Q: How does a binder grip a site where hydrophobic side chains lie among charged and polar ones? The target is a DUF6985 domain-containing protein from Eubacteriales, and the design is a 63-residue minibinder.

Target: MSKEKFLIWGRAFELNVQYDCYEDEDILPAQKVAFAFFKGEADHILNSDQEIKKYCLENNGAEIGEVIDNIFKYVIPVSIFVKRDEKKHVVAVMCNYKFDIEHGIALLFVNEKLVQIGSQDIVS

Starting binder: MKKTFKFKIGNYTISVTSENIDLAKVRKEMIKVAIKEGVPIKEGYKEFDKFVDLLDEEEKKQQ

A: It has to cover the nonpolar surface while leaving polar groups with partners or water. All structures and outcomes here are predicted rather than measured, and real binding may differ. Every mutation is in the binder, and each mutant is built on and compared with the best design so far, the reference.

Q: True or false: with A24K and E29L, the binder no longer binds as well as the reference.

A: True; predicted binding is far worse. In helix 1, Ala24 grazes target Ile76, Val78 and Asn96, while Glu29 has no stable contact. The mutant cannot be placed reliably. Lysine may suit that largely nonpolar patch poorly, but either mutation could be responsible.

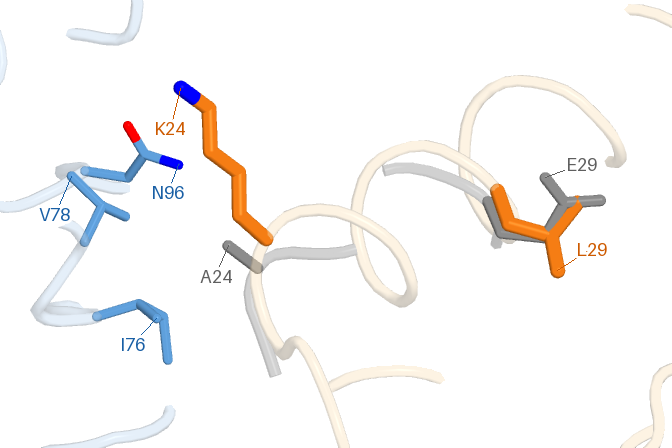
A24K and E29L, with old side chains gray, new ones orange, and target Ile76, Val78 and Asn96 blue. Dashes in these pictures mark polar contacts in a single prediction; some don't hold up in repeat predictions, and the text doesn't count them.

Q: So if I introduce L23A and R27D, does binding go down?

A: Yes, it is predicted to drop sharply. In helix 1, Leu23 nestles against target Arg11, Phe13, Phe72 and Ile76, and binder Arg27 also meets Ile76. The shorter replacements probably leave that surface uncovered, though their contacts are uncertain.

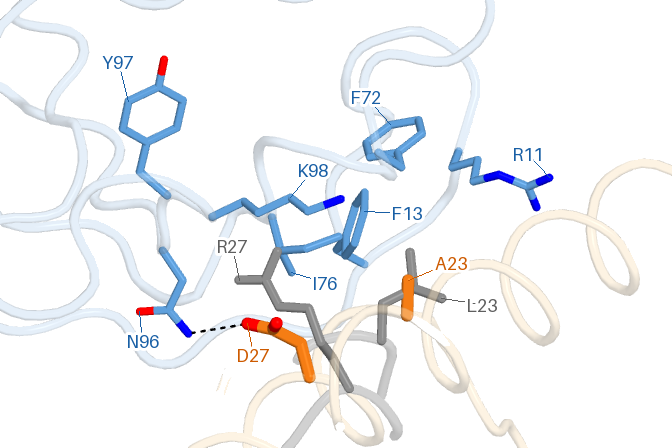
L23A and R27D near target Arg11, Phe13, Phe72 and Ile76.

Q: Do F48I and E59F confer improved recognition of the target?

A: No, predicted recognition worsens greatly, with no clear binding mode. In helix 2, Phe48 rests on target Ile76 and Glu59 forms a salt bridge with target Arg11. The mutant gives up both that ring and that charge.

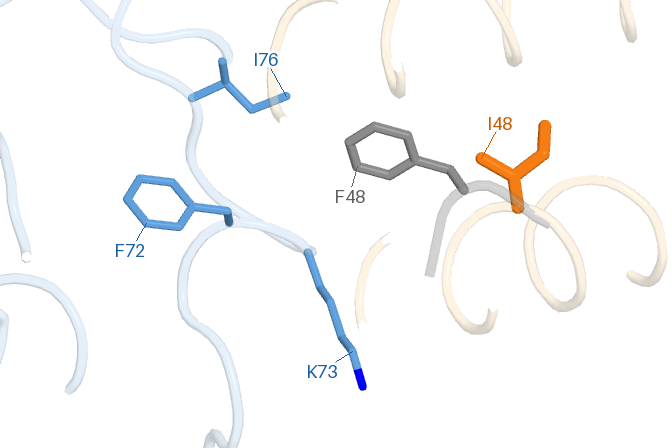
F48I overlaid on the reference pose, with target Phe72, Lys73 and Ile76.

Q: Report the expected outcome of F48L and E59R.

A: Likely much impaired, and the new contacts are unresolved. Leucine replaces the ring beside target Ile76, and arginine could repel target Arg11 where glutamate attracts it. The effects cannot be separated.

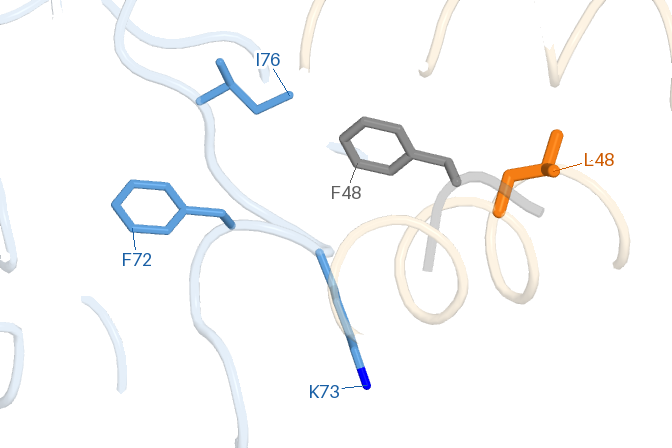
F48L overlaid on the reference pose, with target Phe72, Lys73 and Ile76.

Q: True or false: R27K with Y45D weakens binding.

A: True, greatly so in the prediction, which finds no dependable placement. Binder Arg27 lies against target Ile76, and Tyr45, in helix 2, against target Lys98. Position 27 stays positive, so lost shape or packing at either site may be the cause.

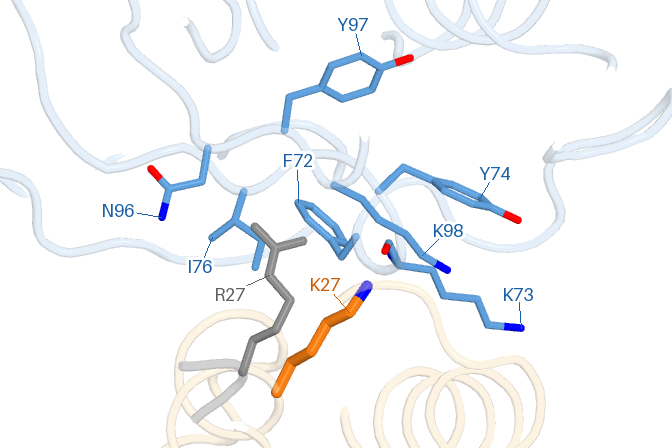
R27K overlaid on the reference pose, with target Ile76, Asn96 and Lys98.

Q: If I introduce D53M alone, does binding go down?

A: Yes, modelled binding falls steeply. Asp53, in helix 2, pairs with target Lys73 but also sits near the like charge of target Asp69. Methionine removes both effects and the complex becomes uncertain, suggesting that the salt bridge outweighs the repulsion.

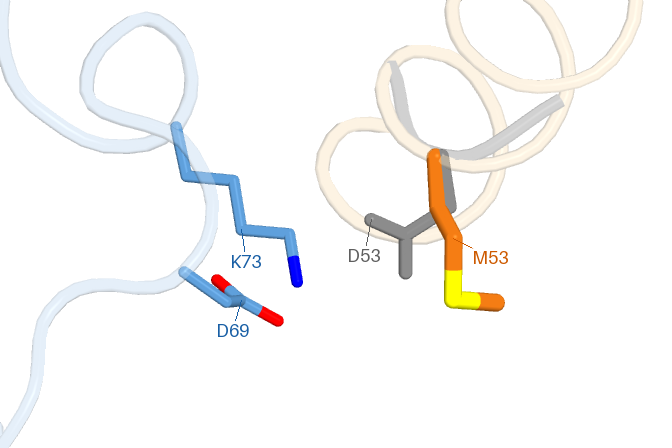
D53M overlaid on the reference pose, with target Asp69 and Lys73.

Q: Do A24Y and Y45I improve recognition?

A: No, predicted recognition worsens. Tyrosine may crowd target Ile76, Val78 and Asn96, which binder Ala24 only brushes, and isoleucine removes the ring beside target Lys98. Without a trustworthy structure, both explanations are tentative.

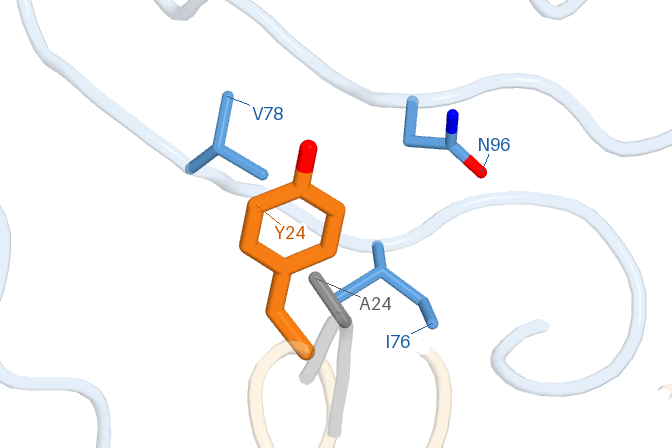
A24Y with target Ile76, Val78 and Asn96.

Q: What is the expected outcome of L23D and E59Y?

A: Likely severely impaired, with no settled orientation. Aspartate brings charge to the spot where leucine covers target Phe13, Phe72 and Ile76, and burying it is probably costly. Tyrosine also forfeits the salt bridge to target Arg11.

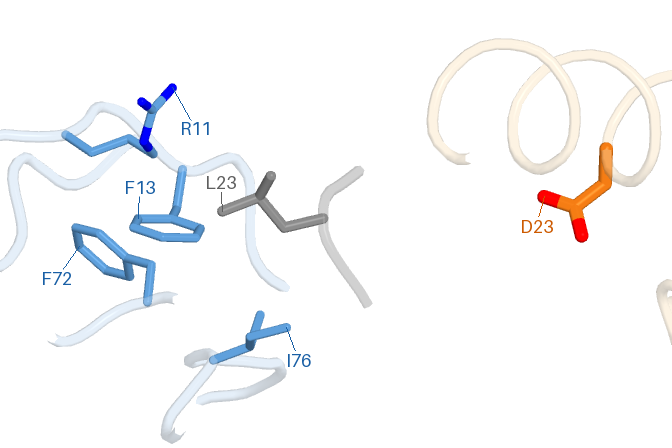
L23D overlaid on the reference pose, with target Arg11, Phe13, Phe72 and Ile76.

Q: True or false: with V52F and E59R, the binder falls behind the reference.

A: True; it is expected to bind far less well. Val52, in helix 2, fits against target Asn70, Phe72 and Lys73. Phenylalanine may be too bulky there, and the charge facing target Arg11 is again reversed. Where this mutant sits is unclear.

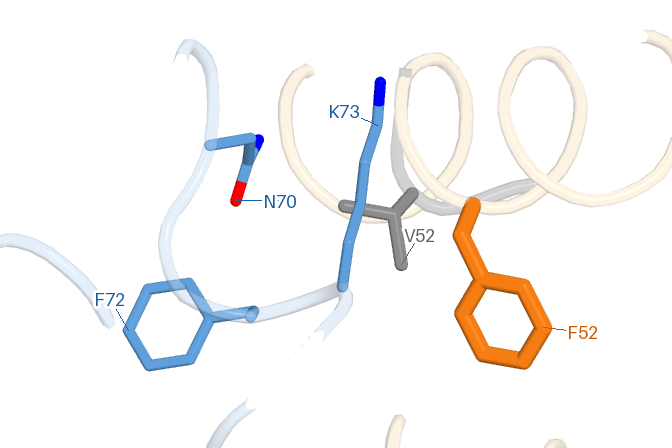
V52F overlaid on the reference pose, with target Asn70, Phe72 and Lys73.

Q: So if I introduce L23P and V52L, does binding go down?

A: Yes, predicted binding drops, and the arrangement is uncertain. Proline probably covers less of target Phe13 and Ile76 than Leu23 does, while leucine branches differently from valine and may fit less well beside target Phe72.

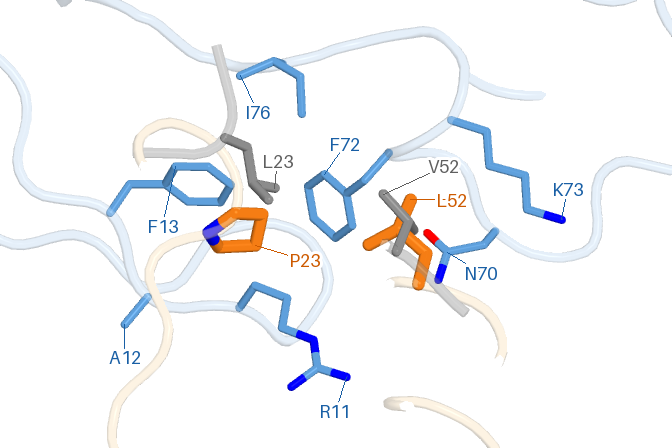
L23P and V52L with target Arg11, Phe13, Asn70, Phe72, Lys73 and Ile76.

Q: Do L23F, Y45W and F48V confer improved recognition?

A: No, computed recognition is far worse, with no reliable complex. The side chains facing target Phe13 and Lys98 grow, while position 48, beside target Ile76, shrinks. Hydrophobic character alone seems insufficient. The starting design remains the reference.

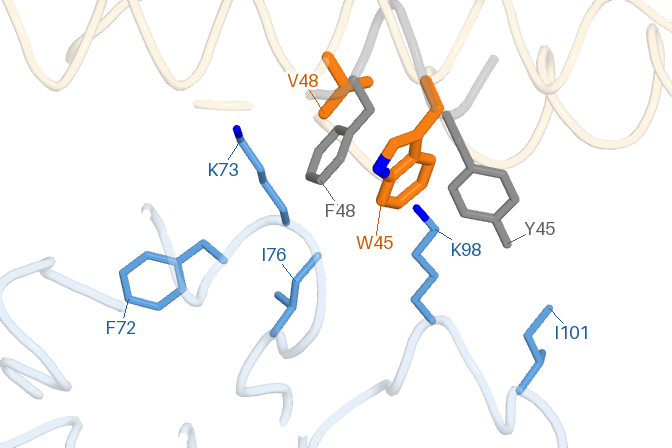
Y45W and F48V overlaid on the reference pose, with target Ile76, Lys98 and Ile101.

Q: Report the expected outcome of I31L and F48W.

A: Likely improved, and both carry forward. Trp48 keeps phenylalanine's contact with target Ile76, adds packing against target Lys73, and hydrogen-bonds to the backbone of target Phe72. Its ring NH, which phenylalanine lacks, may explain the gain, but Leu31 in helix 1 could contribute, grazing target Asn96 where isoleucine has no stable contact.

Elsewhere, binder Asp22 hydrogen-bonds to the backbone of target Glu14, binder Lys25 pairs with that glutamate's charge, and binder Ala24 meets target Phe13. Binder Val52 loses touch with target Phe72.

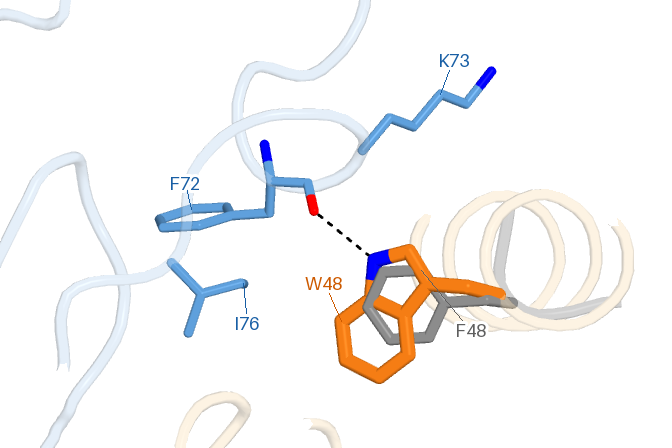
F48W with target Phe72, Lys73 and Ile76.

Q: True or false: adding A24L weakens binding.

A: False; predicted binding improves, making this the reference. Where Ala24 touches target Phe13, Leu24 settles against target Ile76 and Asn96, plausibly filling space that a methyl group leaves empty. Binder Trp48 gains a hydrogen bond to the backbone of target Lys73, and binder Val52 regains target Phe72. The improvement comes despite losing the links to target Glu14 and binder Ile41's contact with target Ile101.

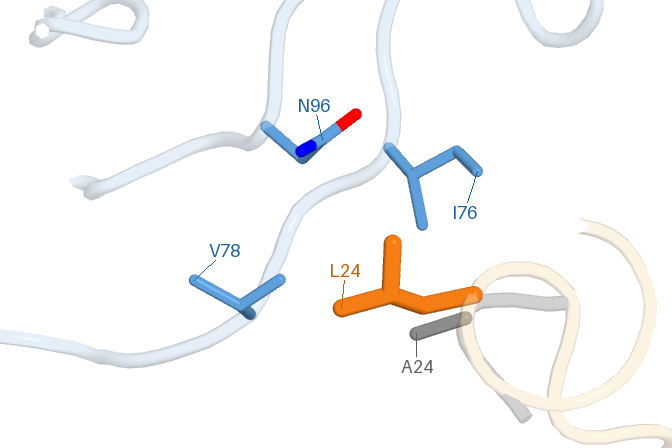
A24L, with the old binder overlaid on the new pose, beside target Ile76, Val78 and Asn96.

Q: If I introduce R27L and K32S, does binding go down?

A: Yes, it is expected to fall sharply, leaving no convincing placement. In this reference, binder Arg27 hydrogen-bonds to target Asn96, which leucine's side chain cannot do. Lys32, also in helix 1, has no lasting contact, so R27L is the likelier cause, though this pair cannot prove it.

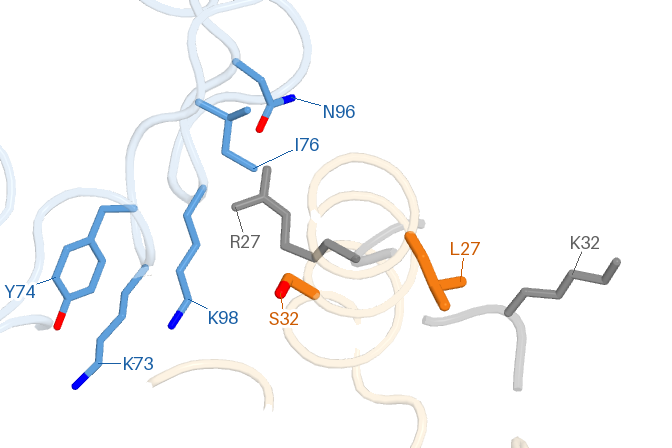
R27L and K32S overlaid on the reference pose, with target Ile76, Asn96 and Lys98.

Q: Do E47Q and V52I improve recognition?

A: Yes, predicted recognition improves, and both are kept. Ile52 meets target Asn70, Phe72 and Lys73 as valine does, perhaps more snugly with its extra carbon and similar branching. Position 47, in helix 2, has no regular partner before or after, but its lost charge could matter. Binder Ile21 loses a backbone hydrogen bond to target Arg11.

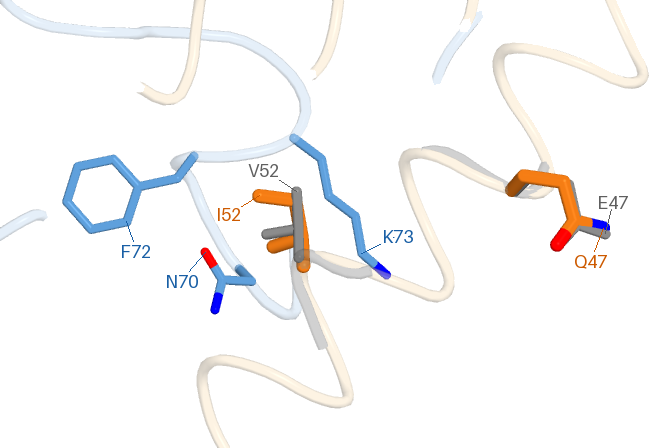
V52I and E47Q with target Asn70, Phe72 and Lys73.

Q: What is the expected outcome of T4I and G44A?

A: Likely impaired, so neither is kept. Position 4 in strand 1 and position 44 in helix 2 make no consistent target contact in either design. Binder Arg27 even gains packing against target Ile76 and a hydrogen bond to the backbone of target Lys73. The contacts do not explain the decline.

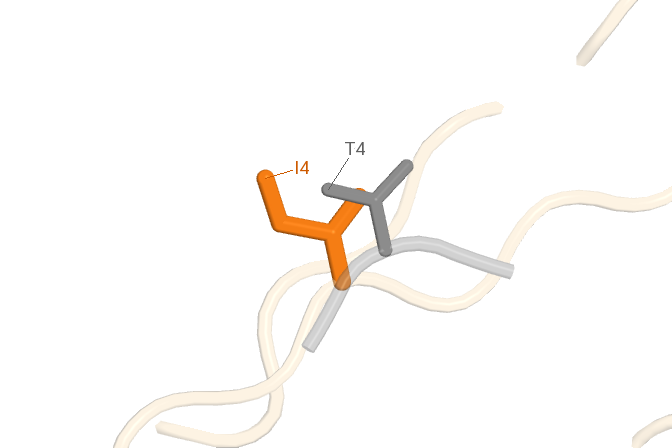
T4I, with no target residue close enough to draw.

Q: True or false: with R27L alone, the binder no longer matches the reference.

A: True; predicted binding is far worse, and the binder has no well-defined position. This isolates the cost of replacing Arg27 with leucine, probably through losing its hydrogen bond to target Asn96, its charge or its reach.

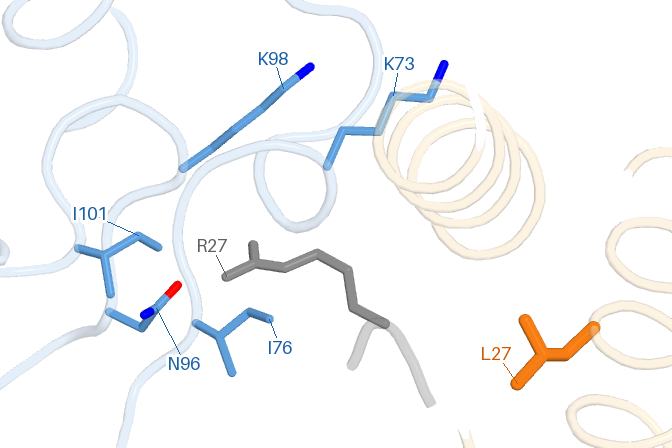
R27L overlaid on the reference pose, with target Lys73, Ile76 and Asn96.

Q: So if I introduce K2A, I21V and K28E, does binding go down?

A: No, it is predicted to go up, and all three are kept. Val21, in a loop, skims target Arg11 just as isoleucine does. Loop position 2 and helix 1 position 28 have no stable contact either way, so contacts leave the gain unexplained. A more negative binder might suit target Arg11, Lys73 and Lys98, but that is conjecture.

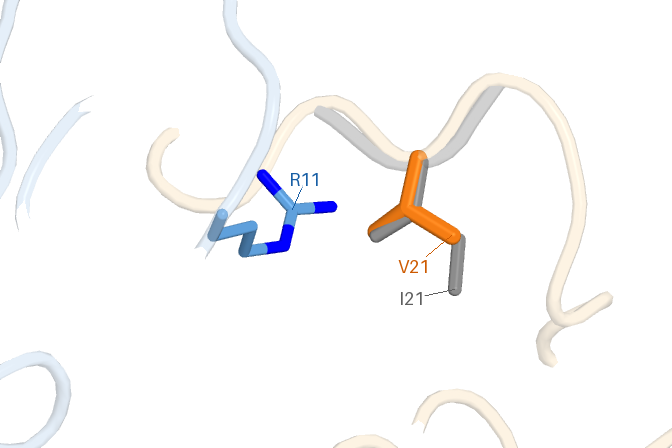
I21V with target Arg11.

Q: Which design is best overall?

A: This last one, carrying K2A, I21V, A24L, K28E, I31L, E47Q, F48W and V52I. It is predicted to bind far better than the start, with a confidently modelled interface.

Final binder: MAKTFKFKIGNYTISVTSENVDLLKVREEMLKVAIKEGVPIKEGYKQWDKFIDLLDEEEKKQQ

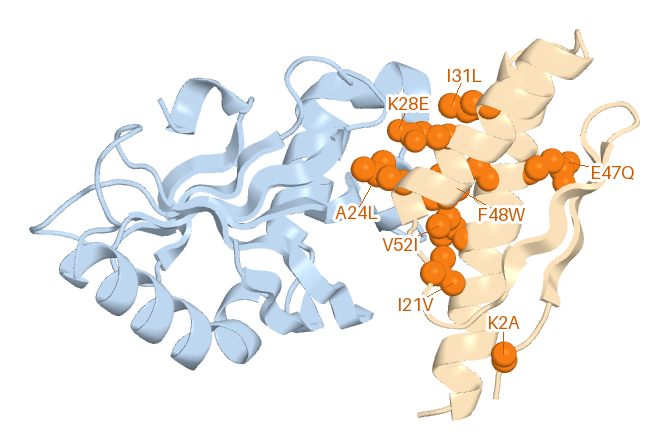
The final complex, with the target pale blue, the binder pale orange, and side chains that differ from the start as orange spheres.

Q: What does this target want from a binder?

A: The predictions favor a closely fitted hydrophobic center on two helices. Binder Leu23 covers target Arg11, Phe13, Phe72 and Ile76, binder Leu24 covers target Ile76, Val78 and Asn96, and binder Ile52 meets target Asn70, Phe72 and Lys73. Among the binder's aromatics, Trp48 combines packing with a hydrogen bond to the target backbone, and Tyr45 lies against target Lys98.

Around that center, they favor matched polar partners: Arg27 for target Asn96, Asp53 for target Lys73, and Glu59 for target Arg11. Single mutations support Leu24, Arg27 and Asp53; the other preferences rest on combined changes.

They argue most directly against trading Arg27 or Asp53 for a hydrophobic side chain. More tentatively, they disfavor charge at positions 23 and 24, smaller aliphatic residues at 48, bulky rings at 23, 24 or 52, replacing Tyr45, and losing the acid at 59.